The nanobody covered a patch of the sulfur carrier protein ThiS, from Bacillota, where nonpolar side chains on the β-strands met the glycine-rich C-terminal tail, bordered by charged residues and a short helix. All structures and binding outcomes described here were computational predictions, and none was measured.

Target sequence: MTLNGVEKEVPGKISLLELLQQEGFQTERIAVEKNGEIIPKAAYEATWISETDKLEVVSFVGGG

Starting nanobody sequence: EVQLLESGGGLVQPGGSLRLSCAASGRLGRIILMAWFRQAPGKERELVSEIDYDGEIKYADSVKGRFTISRDNSKNTLYLQMNSLKPEDTAVYYCNAQSMRRGEVDYYWGQGTLVTVSS

Numbering runs sequentially along each chain and follows no antibody scheme. All mutations were in the binder, and each mutant was compared with the parent sequence, the best design up to that point.

Ile32His altered a CDR1 residue that rested against target Ala31 and Phe60. Predicted affinity was lower than that of the parent sequence. The mutant could not be placed reliably on the target, possibly because a polar imidazole was a poor partner for a methyl group and a phenyl ring.

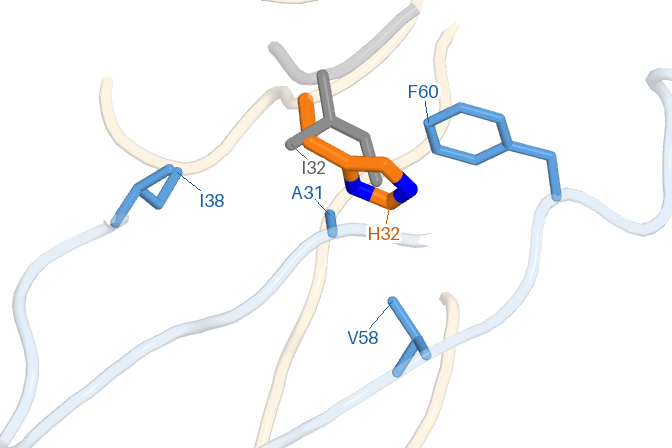
Ile32His is shown with the old side chain in gray, the new one in orange, and target Ala31, Ile38, Val58 and Phe60 in blue. These views use one predicted model apiece and draw its polar contacts as dashes; only those that persist from model to model count as bonds in the text.

Glu56His replaced a CDR2 glutamate that only grazed target Lys41. With this mutation, affinity was expected to stay about the same. The histidine formed no persistent contact, suggesting that this peripheral position contributed little with either side chain.

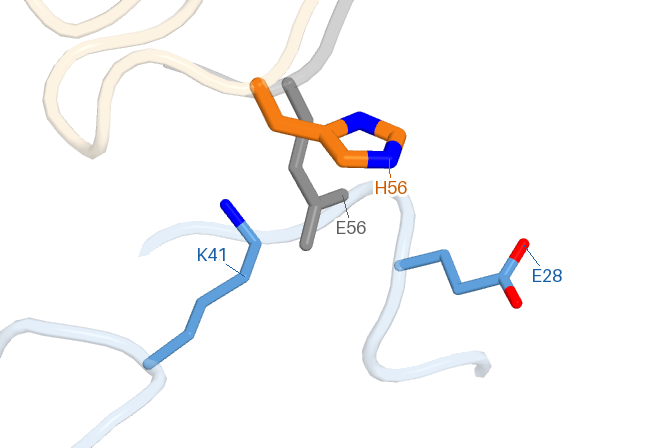
Glu56His is shown with target Glu28 and Lys41.

Ile32Val shortened the side chain lying against target Ala31 and Phe60 by one carbon. Making this mutation left predicted binding essentially unchanged, and the parent sequence was kept. Valine, also branched and nonpolar, preserved both contacts. Binder Met100 additionally reached target Val32, and the backbone of binder Gly103 hydrogen-bonded to target Glu56, without evident benefit.

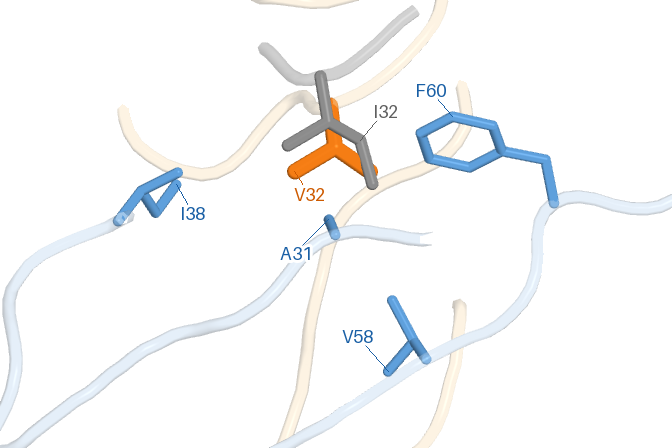
Ile32Val is shown with target Ala31, Ile38, Val58 and Phe60.

Leu33Phe introduced an aromatic ring where a CDR1 leucine contacted target Phe60. In a word, the predicted effect was neutral, and leucine was retained. The ring still met target Phe60, which probably preserved the role of this position, although binder Tyr53 lost its contacts with target Ala31 and Phe60 and its hydrogen bond to the Ile39 backbone.

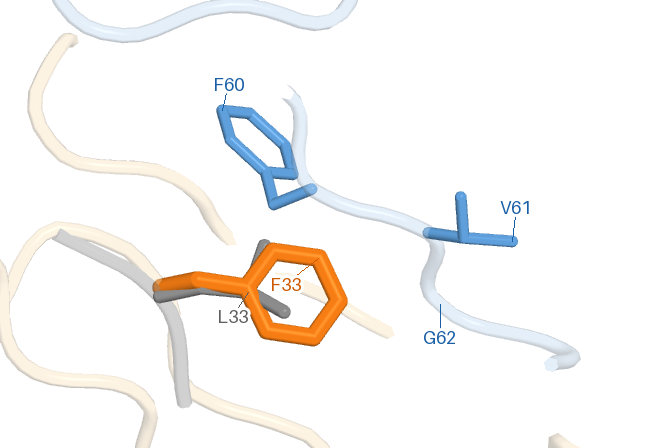
Leu33Phe is shown with target Phe60, Val61 and Gly62.

Leu33Ala cut the same leucine, adjacent to target Phe60, back to a methyl group. This rendered the modelled binder less sticky toward the target. No dependable binding geometry emerged. Given that phenylalanine had been tolerated, the position seemed to need enough nonpolar bulk to reach the target ring.

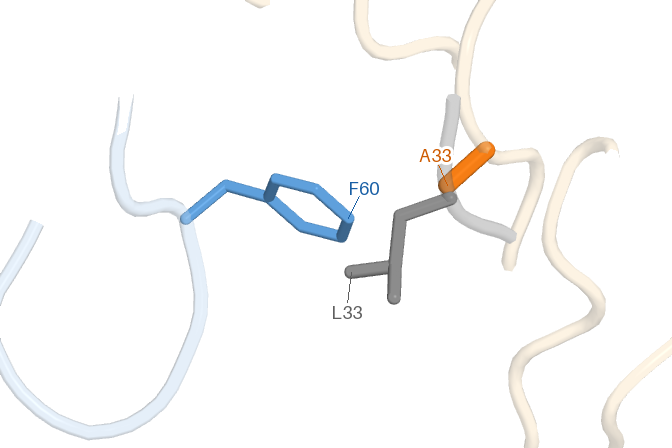
Leu33Ala is shown with target Phe60.

Ile32Met exchanged the branched side chain on target Ala31 and Phe60 for a longer, flexible one. The mutant was predicted to bind about as well as the parent sequence and was not adopted. Methionine kept both contacts and added target Ile38, while the binder Gly103 backbone bonded to target Glu56. Losses may have offset these gains: binder Phe37 left target Gly62, binder Asp52 left target Phe60, and binder Tyr53 gave up its bond to the target Ile39 backbone.

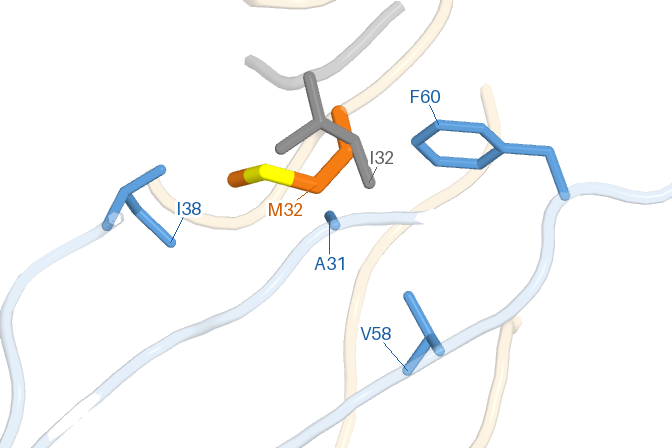
Ile32Met is shown with target Ala31, Ile38, Val58 and Phe60.

Asp52His + Tyr53Asn + Arg102Tyr spanned CDR2 and CDR3. Binder Asp52 had formed a salt bridge with target Lys41 and touched Phe60. Binder Tyr53 had lain against target Ala31, Ile38 and Phe60, with hydrogen bonds to Tyr44 and the Ile39 backbone, whereas binder Arg102 had only brushed target Glu33. Computed affinity was lower than for the parent sequence, and the mutant's placement was uncertain. Loss of the salt bridge or the tyrosine ring was a plausible cause, but neither was tested alone.

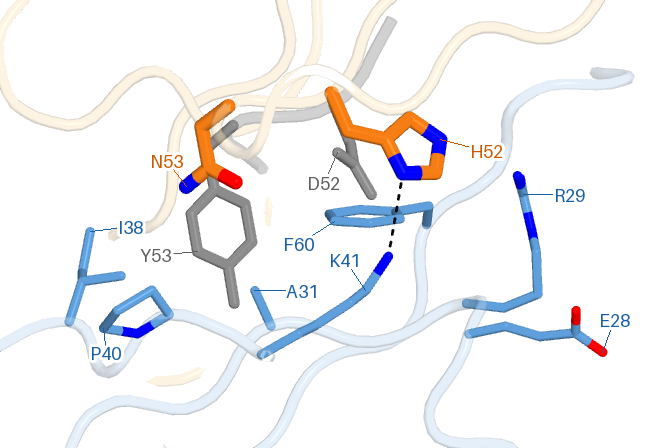
Tyr53Asn and Asp52His are shown with target residues including Ala31, Ile38, Lys41 and Phe60.

Asp52Tyr + Gly103Arg + Val105Met replaced the aspartate paired with target Lys41, a CDR3 glycine that skimmed target Glu33, Glu56 and Val58, and a CDR3 valine seated on target Val58. With these mutations, affinity was expected to decrease. No reliable complex was obtained. The missing negative charge or crowding by three larger side chains could have been responsible.

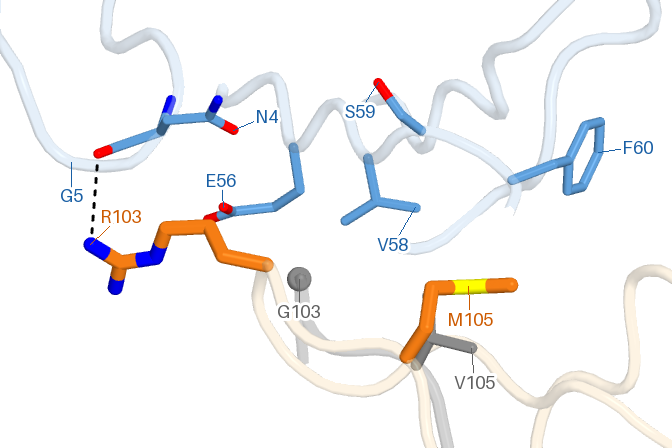
Gly103Arg and Val105Met are shown with target residues including Asn4, Glu56, Val58 and Phe60.

Arg102Gly + Gly103Ala + Val105Leu was confined to CDR3. The arginine had made glancing contact with target Glu33, as had the glycine with target Glu33, Glu56 and Val58, while the valine sat on target Val58. Making these mutations raised predicted binding, and the mutant became the parent sequence. Binder Ala103 contacted target Asn4 and hydrogen-bonded through its backbone to target Glu56. Binder Leu105 stayed on target Val58, binder Gly102 brushed target Glu56 and Val58, and binder Phe37 lost contact with target Gly62. The loop may have fitted the strand more closely, although no single mutation could be credited.

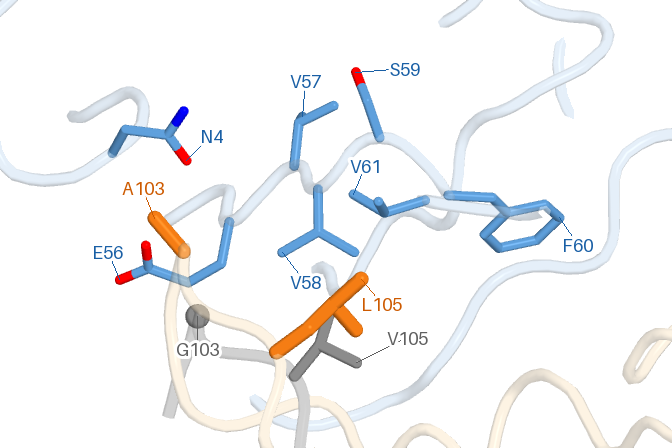
Gly103Ala and Val105Leu are shown with target Asn4 and the stretch from Glu56 to Val61.

Glu50Lys + Asp52Ile + Glu104Trp removed three acidic side chains. Binder Glu50 and Asp52 had formed salt bridges with target Arg29 and Lys41, respectively, while binder Glu104 had scarcely reached target Val58. In short, the prediction was far worse, with no well-defined binding mode. Breaking both ion pairs and placing a lysine near the target arginine probably made CDR2 a poor match for this positively charged edge.

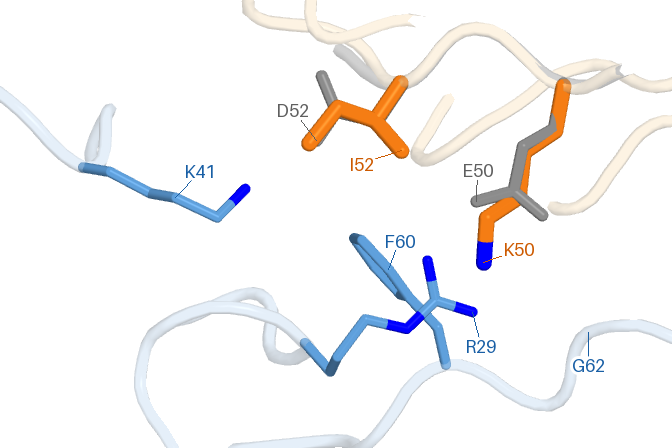
Glu50Lys and Asp52Ile are overlaid on the earlier design's pose, with target Arg29, Lys41, Phe60 and Gly62.

Leu33Phe + Glu50Ile + Tyr53Thr changed the leucine on target Phe60, the glutamate paired with target Arg29, and the tyrosine that touched target Ala31 and Ile38 and bonded to Ile39 and Tyr44. The combination left the binder with far weaker predicted binding, and it could not be positioned with confidence. Because Leu33Phe alone had been neutral in the starting sequence, the CDR2 mutations were the likelier cause.

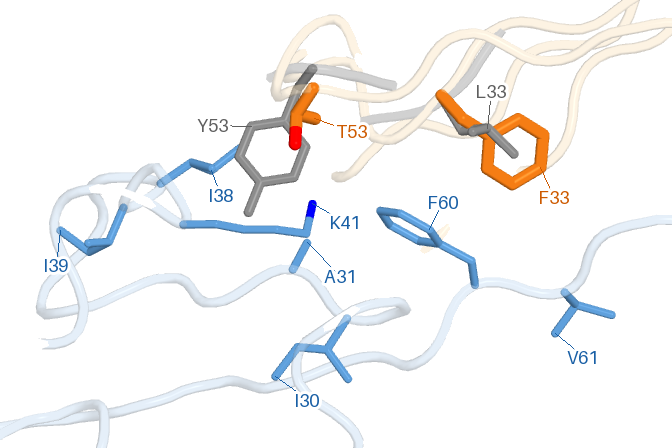
Tyr53Thr and Leu33Phe are overlaid on the earlier design's pose, with target residues including Ala31, Ile38, Ile39 and Phe60.

Tyr53Phe + Gln98Tyr + Gly102Ile removed the hydroxyl from that same tyrosine, replaced a CDR3 glutamine bonded to the target Val61 backbone, and enlarged a glycine bordering target Glu56 and Val58. The mutant was predicted to be a far worse binder than the parent sequence. Its contacts could not be assigned reliably. Lost hydrogen bonds, added bulk and reduced loop flexibility were all possible explanations.

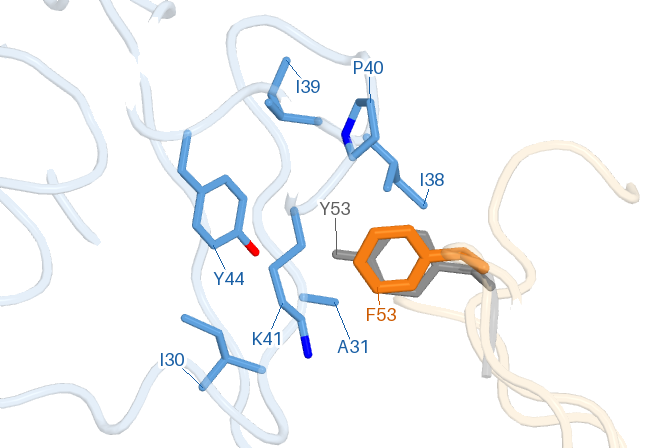
Tyr53Phe is shown with target residues including Ala31, Ile38, Ile39 and Tyr44.

Tyr107Phe removed the hydroxyl from a CDR3 ring that leaned on target Val61. Predicted affinity was similar to that of the parent sequence, which was retained. Phenylalanine kept the contact, implying that the hydroxyl mattered little. Binder Arg30 and Gln98 gained packing against target Ile38 and Val61, respectively, and binder Asp54 lost its contact with target Pro40.

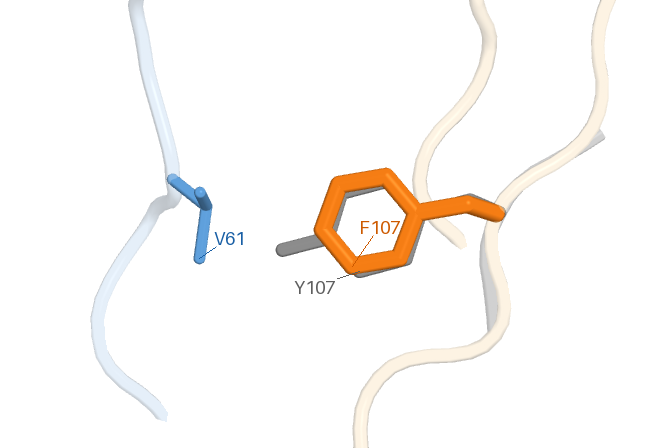
Tyr107Phe is shown with target Val61.

Ile32Val, again at the contact with target Ala31 and Phe60, was next made in the parent sequence carrying the altered CDR3. In this setting, affinity was expected to increase, and the mutation was carried forward. Valine held both contacts, and binder Leu105 now reached target Phe60. The smaller side chain may have let that leucine settle closer, which would explain why the same mutation had been neutral when binder position 105 was valine.

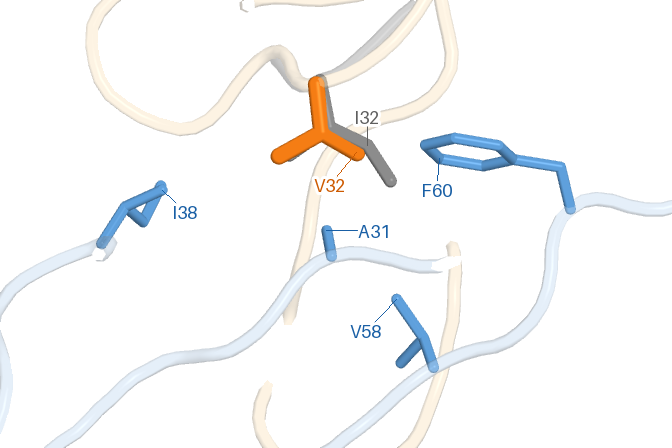
Ile32Val is shown with target Ala31, Ile38, Val58 and Phe60.

Tyr107Val put a small, branched side chain in place of a ring that by now made only marginal contact with target Val61. Making this mutation raised predicted binding greatly, and the mutant became the parent sequence. The valine nestled against target Val61. Across the interface, binder Arg30 gained packing against target Glu33 and Ile38 and a hydrogen bond to the Gly36 backbone. Since phenylalanine had made little difference, removing the bulky ring may have allowed the whole binder to seat better.

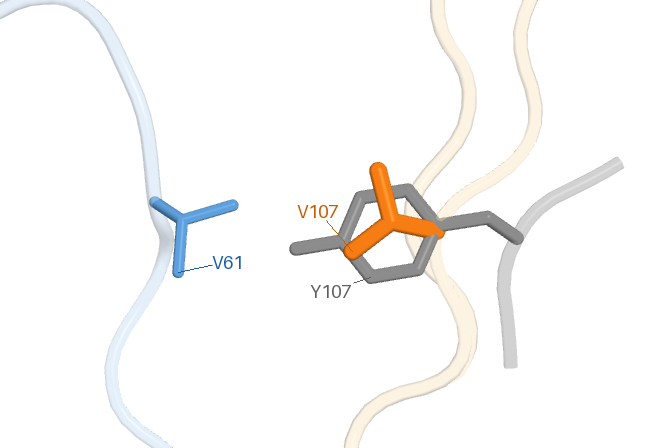
Tyr107Val is shown with target Val61.

Met100Phe altered a CDR3 residue that lay across two target strands, touching Ala31, Val32 and Glu33 on one and Glu56, Val57 and Val58 on the other. Put briefly, the predicted result was far worse. Phenylalanine kept these contacts except target Val57, and binder Gln98 gained target Phe60, but binder Arg30 lost its newly acquired packing and backbone hydrogen bond. The rigid ring probably could not follow the surface as flexible methionine did.

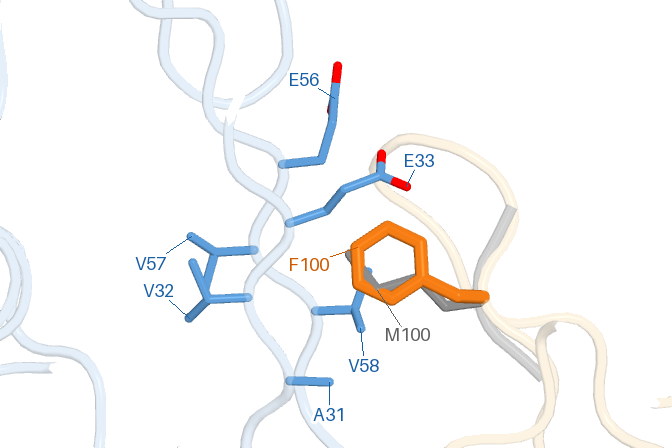
Met100Phe is shown with target Ala31, Val32, Glu33, Glu56, Val57 and Val58.

Arg30Lys + Glu50Val + Ala103Thr involved all three CDRs. Binder Arg30 had formed a salt bridge with target Glu33, lain against it and Ile38, and bonded to the Gly36 backbone. Binder Glu50 had paired with target Arg29, and binder Ala103 had touched target Asn4. The mutations rendered modelled binding far weaker, and no trustworthy arrangement of the complex was found. Lysine kept the charge but lacked arginine's broad hydrogen-bonding group, valine could form no ion pair, and threonine added bulk, so any of the three might have contributed.

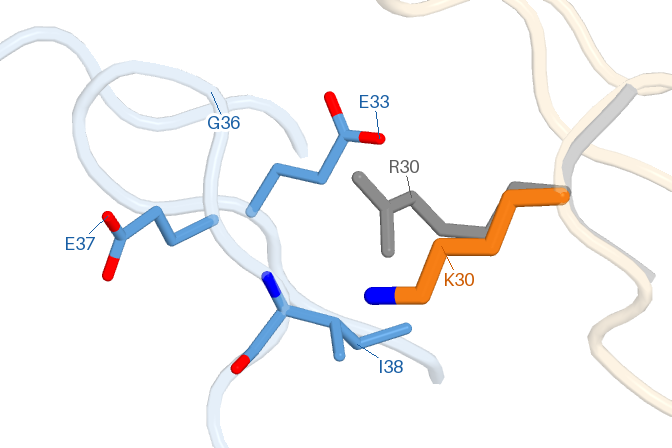
Arg30Lys is overlaid on the earlier design's pose, with target Glu33, Gly36, Glu37 and Ile38.

The best design overall carried Ile32Val + Arg102Gly + Gly103Ala + Val105Leu + Tyr107Val. It was predicted to bind far better than the starting nanobody, and its interface was modelled with confidence.

Final nanobody sequence: EVQLLESGGGLVQPGGSLRLSCAASGRLGRIVLMAWFRQAPGKERELVSEIDYDGEIKYADSVKGRFTISRDNSKNTLYLQMNSLKPEDTAVYYCNAQSMRGAELDVYWGQGTLVTVSS

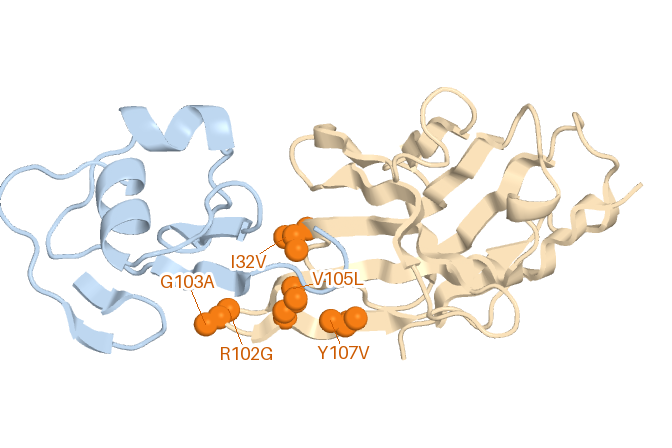
The whole final complex is shown with the target in pale blue, the binder in pale orange, and side chains that differ from the start as orange spheres.

Taken together, the predictions favored aliphatic side chains of well-matched size over the target's strands and tail. These were a flexible methionine at binder position 100 across the strands, valine at 32 against target Ala31 and Phe60, leucine at 105 along target Val58, Phe60 and Val61, and especially a compact valine at 107 against target Val61. Binder position 33 needed the bulk of leucine or phenylalanine against target Phe60. Small residues at binder positions 102 and 103 were favored as a set with Leu105, and Val32 helped only once that set was present.

Around this core, the predictions favored keeping binder Arg30 opposite target Glu33, binder Glu50 opposite target Arg29, and binder Asp52 opposite target Lys41, along with the hydrogen bonds of binder Tyr53 and Gln98, although this evidence came only from combined mutations. Binder Asp54 also paired with target Lys41 but was never varied. The predictions disfavored histidine at binder position 32, alanine at 33, phenylalanine at 100, and every combination that removed Glu50, Asp52 or Tyr53 from the binder's CDR2.